# Fitting a nanobody to the strand and helix of a META domain

This site asks a binder to satisfy two kinds of chemistry at once. A strand offers backbone hydrogen bonds, which demand precise alignment, while the neighbouring helix offers nonpolar side chains to be covered, with acidic residues close by. The target is a META domain-containing protein from Rhodobacterales, possibly one domain of the full protein, and the binder is a nanobody. All structures and effects on binding described here come from prediction, and none from laboratory measurement.

Target sequence: MPMRALIALLLISGCMRDETVSAYGAADVTWRLQELNGTAVSAPMTLEFLEGGALRGDAPCNQFNGLNTAPYPWFEVTQLILTERACPNLGAEVEFLSALQSMQQSEIAGATLILRHEDGREMVFSAGD

Starting nanobody: QVQLQESGGGLVQAGGSLRLSCAASGINSRILSMAWYRQTPGKQRERIAIIYDDGRIKYVDSVKGRFTISRDDAKNTMYLQMNSLIPEDTAVYYCNLYTLRNGLLQNFWGRGTQVTVSS

Predicted complex (target, then binder):
Amino acid sequence: MPMRALIALLLISGCMRDETVSAYGAADVTWRLQELNGTAVSAPMTLEFLEGGALRGDAPCNQFNGLNTAPYPWFEVTQLILTERACPNLGAEVEFLSALQSMQQSEIAGATLILRHEDGREMVFSAGD
Amino acid sequence: QVQLQESGGGLVQAGGSLRLSCAASGINSRILSMAWYRQTPGKQRERIAIIYDDGRIKYVDSVKGRFTISRDDAKNTMYLQMNSLIPEDTAVYYCNLYTLRNGLLQNFWGRGTQVTVSS
């Protein structure tokens, strides 16, 4: 078999690895927001990482889903989709979702997930109960 | 296509006032919030005031009591009344919309307007 055919087969087989935070300990966990920019949150808000870079969770009133394809430790939410239920706590919902959409880095440390912006803003999640 | 146009910036002496406007056109979505940001050279944009769709308002401490955000829903226009200006308020001011259309969340930004506060 010619050397060129072997090289081509090897290149094709390497293309399908998950390099997102889900491959580094975030998958199969319901992450519960504990702090937003240093302030403890008063409403339950959650985040889960799924296959293919998909993510989902609960905002205070609505459910959301989206996509993070950035390789760990980077983080970038795209295509953030929200259900359209009327929300008596719209401010908390907007702050959570807009913060999530702005975060650029992720860190997994055991039962803690931290999302960070380059200006020092953070979202701190714990593995949920 | 959504477009945001800020106006009302300029040069003002310390202690003076300015009123910024942000006119939105081409809106085809629900506006969840409208906000003012500012940016000084070499720093990241900071949000200084926000008004949510339900009418609630937040300010950062450095502008609280001096700045007032408001909106005119009929004109899709947001305002920032800036009183008791100090040289530290010198920045480019940007308006921002956070919107929801067919479930999709999106940010829109204006091009900014310069505010310069002289001593």

Numbering runs sequentially along each chain, without an antibody scheme. In the starting model, the binder's CDR3 pairs with the target strand: G103 bonds backbone to backbone with target L82, and L105 with target L80. Binder L32, Y52 and Y98 gather around V94 on the target helix. Every mutation is in the binder, and each mutant is compared with the incumbent, the best design so far.

## Y98→H + L105→Y

This pair is expected to hurt badly. In the incumbent's CDR3, Y98 lies against target V94, S98 and Q101 and hydrogen-bonds to Q101, while L105 nestles among target L80, L82 and L97. The mutant cannot be placed reliably. A tyrosine hydroxyl may be unwelcome among those leucines, but the two mutations cannot be judged separately here.

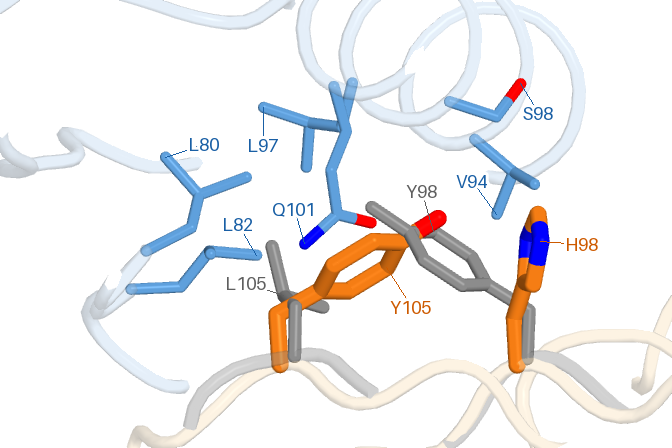
L105→Y and Y98→H near target L80, L82, V94, L97, S98 and Q101, with old side chains gray, new ones orange and target residues blue. Dashes in these pictures mark polar contacts in a single prediction; a bond that most other predictions lack is treated as absent in the text.

## L32→K + G103→L

A large loss of binding is predicted, and no dependable pose emerges. Lysine brings a charge to the CDR1 position that covers target V94, and leucine adds bulk where CDR3 pairs with target L82. Either could be enough to hurt.

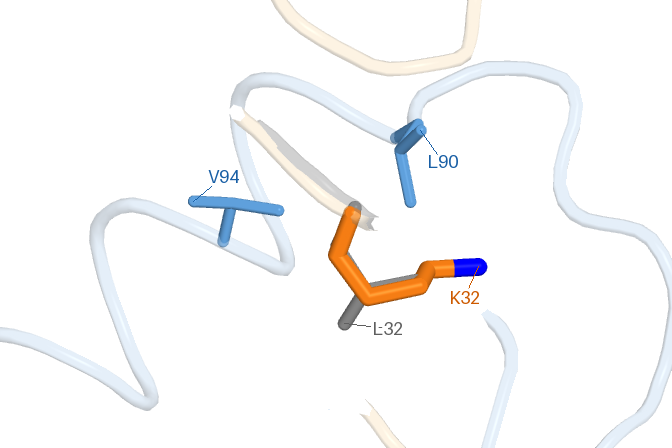
L32→K, laid onto the earlier pose, beside target L90 and V94.

## D54→G + Y98→E

Together these are expected to hurt severely. D54 in CDR2 only grazes target G91, whereas Y98 covers part of the helix. Glutamate replaces that ring with a charge, a plausible penalty beside target V94, though the mutant's uncertain placement and second mutation leave the cause open.

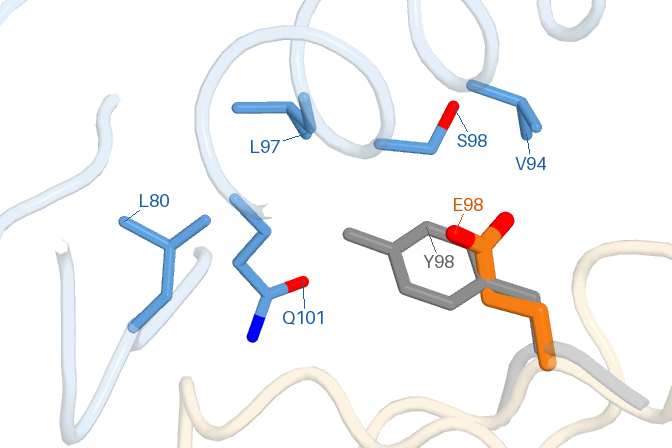
Y98→E, overlaid on the earlier pose, with target L80, V94, L97, S98 and Q101.

## Y52→T + L100→M

The prediction is that this combination hurts greatly. In CDR2, Y52 rests against target V94 and E95; threonine keeps V94 and meets G91, but no longer reaches E95. In CDR3, methionine retains L100's contact with target E84 and adds L82. Elsewhere, binder D54 gains target L90 while binder L32 loses V94. Poorer coverage of the helix may outweigh the gains, although neither mutation is tested alone.

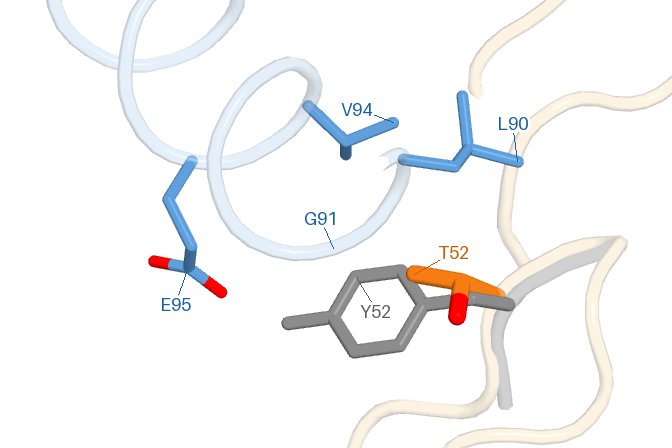
Y52→T beside target L90, G91, V94 and E95.

## N107→E

On its own, this mutation is expected to hurt a great deal. N107 in CDR3 makes only glancing contact with target Q101, yet the glutamate mutant has no trustworthy pose. Added negative charge may be unfavorable near an acidic target, but the contacts do not establish why.

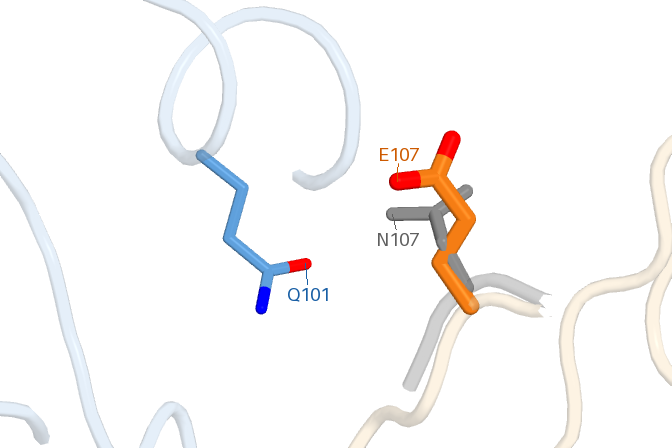
N107→E, superimposed on the earlier pose, near target Q101.

## D54→S

Serine here is expected to hurt markedly. D54 just brushes target G91, and its replacement makes no consistent target contact. So small a difference does not explain the result; the aspartate might instead help to shape CDR2.

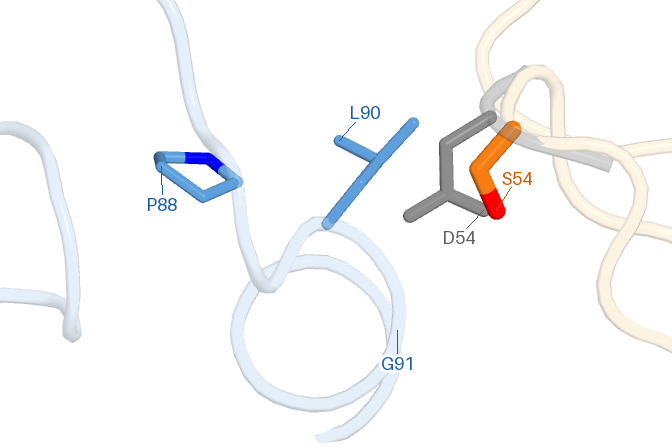
D54→S with target P88, L90 and G91.

## S33→E

Predicted binding suffers heavily. S33 in CDR1 sits at the fringe of target V94, and with glutamate the complex is no longer modelled with confidence. A longer, charged side chain could be hard to accommodate beside that nonpolar residue.

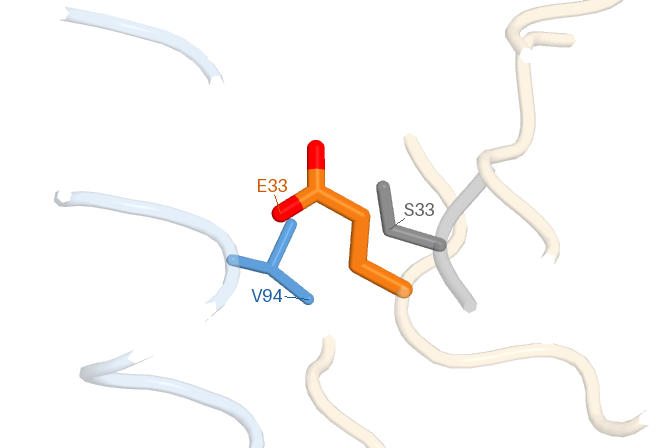
S33→E next to target V94.

## L105→F

This mutation is expected to help, and the mutant becomes the incumbent. Phenylalanine preserves leucine's backbone hydrogen bonds to target L80 and Q101 and its contacts with L80, L82 and L97, while its ring also lies against S98 and Q101. The larger nonpolar side chain probably fills the space between strand and helix more completely.

Other contacts shift too. Binder R56 gains a hydrogen bond to target N89, and binder L100 reaches target L82. Binder Y98 loses both its hydrogen bond and its close contact with target Q101, which suggests that these are dispensable. F105 is carried forward.

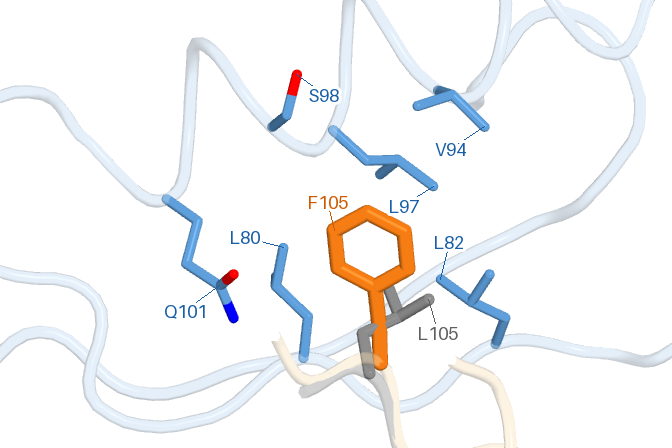
L105→F among target L80, L82, V94, L97, S98 and Q101.

## G103→I

Isoleucine is expected to hurt sharply. In the incumbent, the G103 backbone hydrogen-bonds to both target L82 and E84; the mutant finds no convincing placement. Glycine allows close approach and backbone angles that a β-branched residue resists, so isoleucine may disrupt the strand pairing.

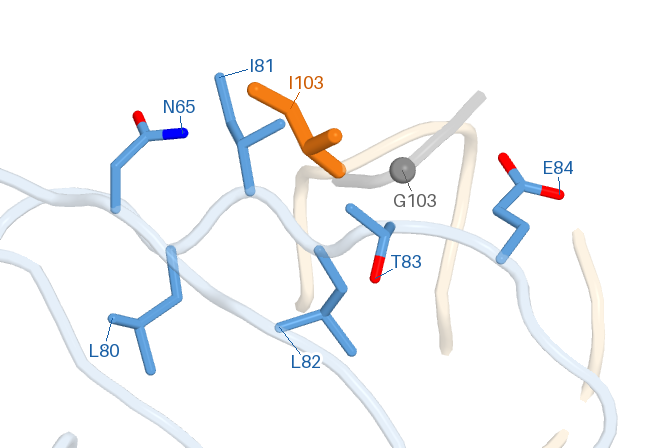
G103→I, laid onto the earlier pose, with target N65, L80, I81, L82, T83 and E84.

## I50→L + L104→I

These isomer swaps are expected to hurt considerably. I50 in CDR2 lightly contacts target E95, and L104 in CDR3 leans on target I81. The mutant's pose is unresolved. Moving a branch point can alter both packing and backbone preference, but the contacts do not reveal which swap matters.

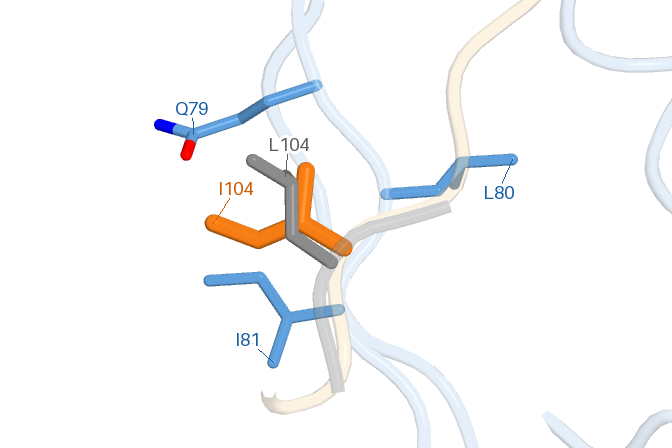
L104→I, overlaid on the earlier pose, beside target Q79, L80 and I81.

## Y98→F + G103→Y

The mutant is predicted to bind far less well and lacks a reliable pose. Binder Y98 now rests only on target S98, so removing its hydroxyl looks mild. A bulky ring at the strand-pairing glycine is the likelier problem, by analogy with G103→I.

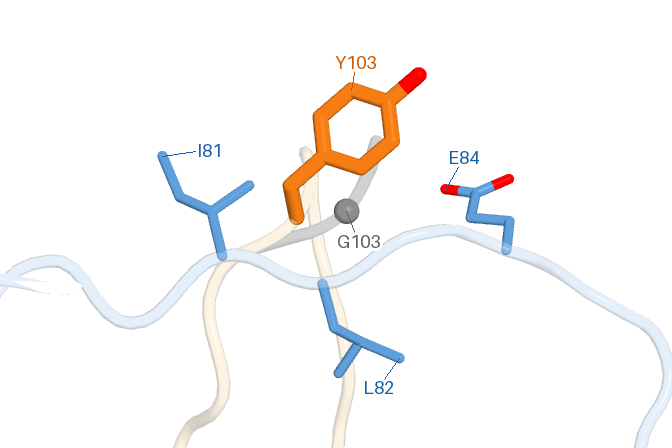
G103→Y near target I81, L82 and E84.

## Y98→F + G103→N

This pairing is also expected to hurt substantially, with the binder's position uncertain. Asparagine can adopt some of glycine's unusual backbone angles, yet it gives no rescue beside target L82 and E84. Any side chain may be too much here, though Y98→F could contribute in both mutants.

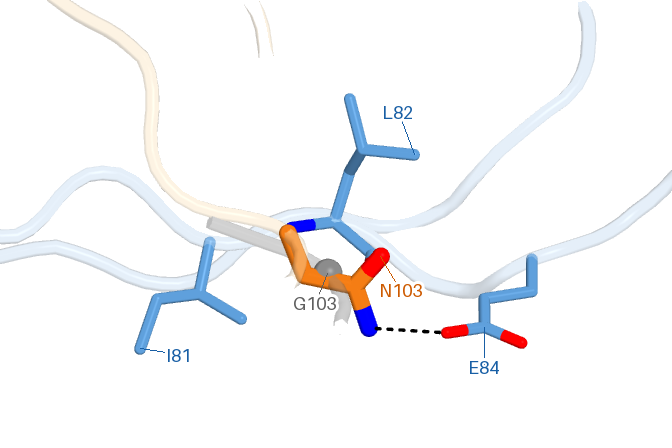
G103→N near target I81, L82 and E84.

## S33→P + F105→Y

A steep drop in binding is expected, and no firm pose is found. Proline constrains CDR1 near target V94, while tyrosine adds a hydroxyl to the ring lodged among target L80, L82 and L97. Both mutants containing Y105 fare poorly, consistent with a cost for burying that group, but each carries another mutation.

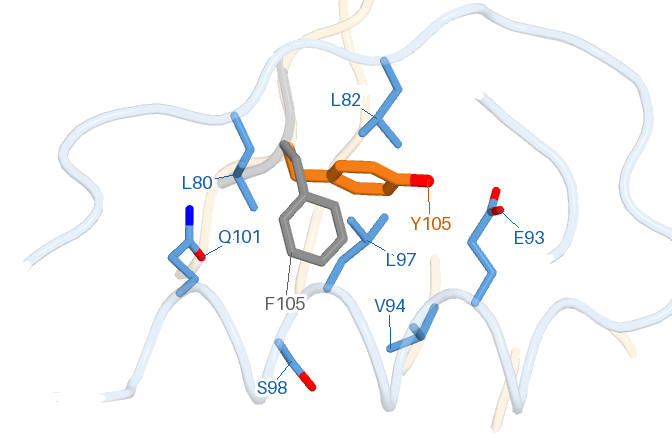
F105→Y, superimposed on the earlier pose, with target L80, L82, E93, V94, L97, S98 and Q101.

## L32→H

Histidine is expected to hurt strongly. L32 makes a nonpolar contact with target V94, and the mutant cannot be docked with any assurance. A flat, polar ring probably matches valine less well than leucine does. This single mutation shows that position 32 is sensitive in its own right.

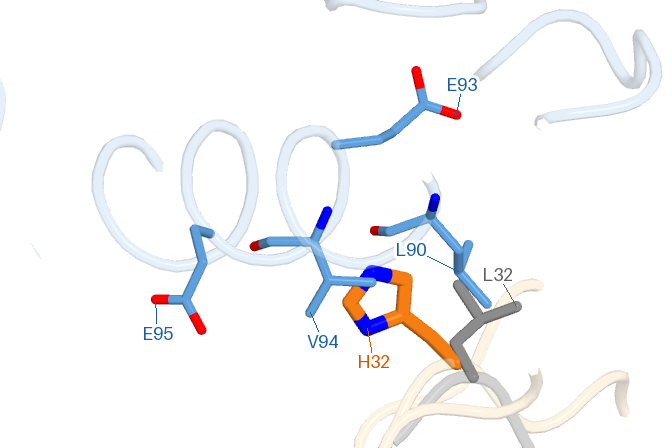
L32→H, laid onto the earlier pose, near target L90, E93, V94 and E95.

## L32→W + D54→N

The two together are expected to hurt badly, leaving the pose in doubt. Tryptophan may be too large for leucine's place against target V94. Asparagine removes the charge of D54, which in this incumbent skims target P88 and L90. Both positions have proved sensitive alone, so either could be responsible.

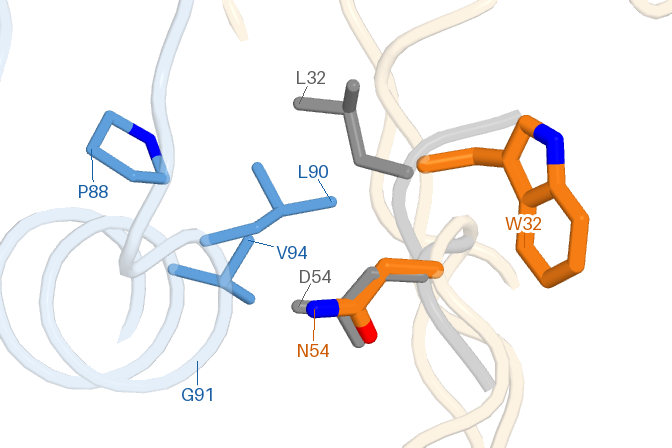
D54→N and L32→W, overlaid on the earlier pose, with target P88, L90, G91 and V94.

## D54→S + F105→W

This mutant is predicted to lose much of its binding, and its placement is unclear. Tryptophan could overfill the space F105 occupies beside target L80, L82 and L97. However, D54→S was already very damaging by itself, so this says little about the size limit at 105.

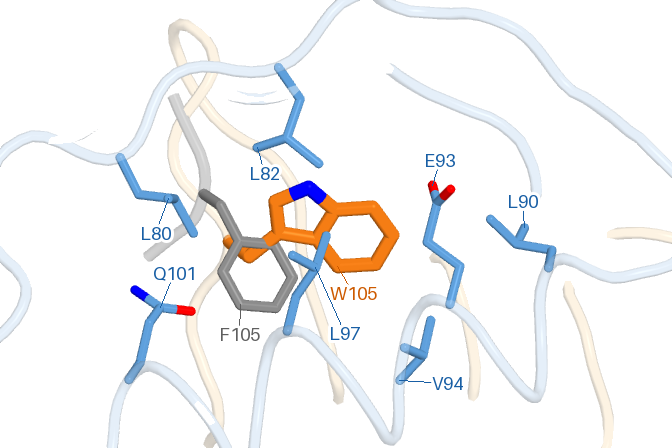
F105→W among target L80, L82, L90, E93, V94, L97 and Q101.

## D53→G + Y98→H

This pair is expected to help, and the mutant takes over as incumbent. In CDR2, glycine retains the faint contact that D53 has with target L90. In CDR3, histidine lies against target S98 as tyrosine does, and binder R56 loses its hydrogen bond to target N89.

These contacts do not explain the gain. Removing an acid might suit this target, or a smaller ring might fit better alongside F105, but neither mutation can take the credit alone. Histidine's success here does strengthen the suspicion that L105→Y spoiled the first mutant.

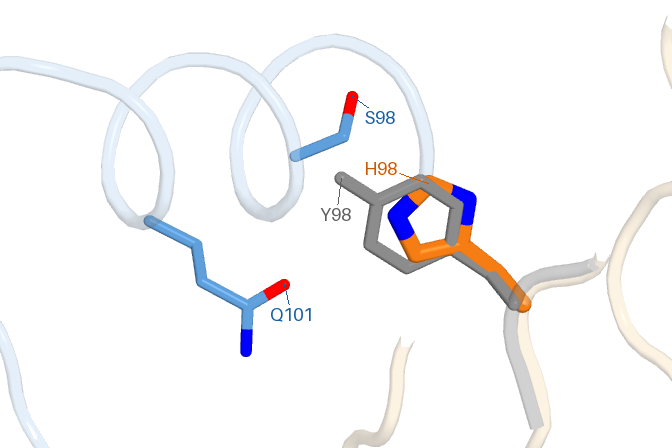
Y98→H beside target S98 and Q101.

## The resulting design

The best design carries D53→G + Y98→H + L105→F. It is predicted to bind far better than the starting nanobody, with a confidently modelled interface.

Final nanobody: QVQLQESGGGLVQAGGSLRLSCAASGINSRILSMAWYRQTPGKQRERIAIIYGDGRIKYVDSVKGRFTISRDDAKNTMYLQMNSLIPEDTAVYYCNLHTLRNGLFQNFWGRGTQVTVSS

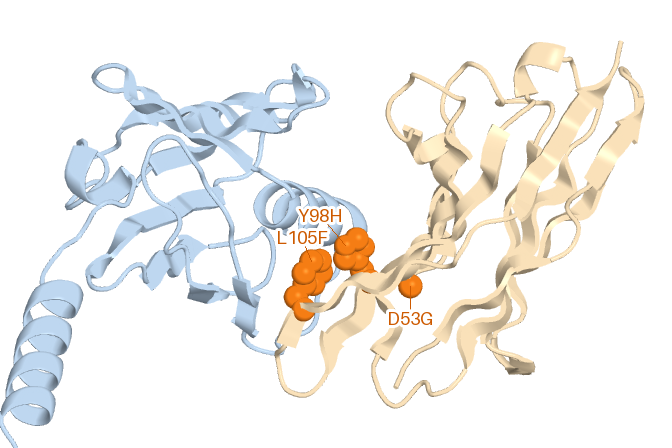
The whole final complex, with the target pale blue, the binder pale orange and side chains that differ from the start as orange spheres.

## What this target wants from a binder

The predictions favor a CDR3 that pairs with the target strand at L80 and L82. Glycine suits binder position 103, and phenylalanine at 105 makes the broadest contact, spanning target L80, L82, L97, S98 and Q101. L105→F is the only mutation predicted to help in isolation. Binder L100 adds nonpolar cover over target L82.

Along the helix, the models favor leucine at binder position 32 against target V94, and retain Y52 over target G91, V94 and E95. In the final model, E95 also accepts a hydrogen bond from Y52 and forms a salt bridge with framework R47, while framework Q44 touches target D119. Binder position 98 accommodates tyrosine or histidine against target S98, with histidine favored in combination with G53.

The clearest things to avoid are isoleucine at 103, histidine at 32, glutamate at 33 or 107, and serine in place of D54. Other side chains at 103, and tyrosine or tryptophan at 105, are suspect only from paired mutations. Light contact is no guarantee that a position can change freely: mutations at 33, 54 and 107 all carry large predicted costs.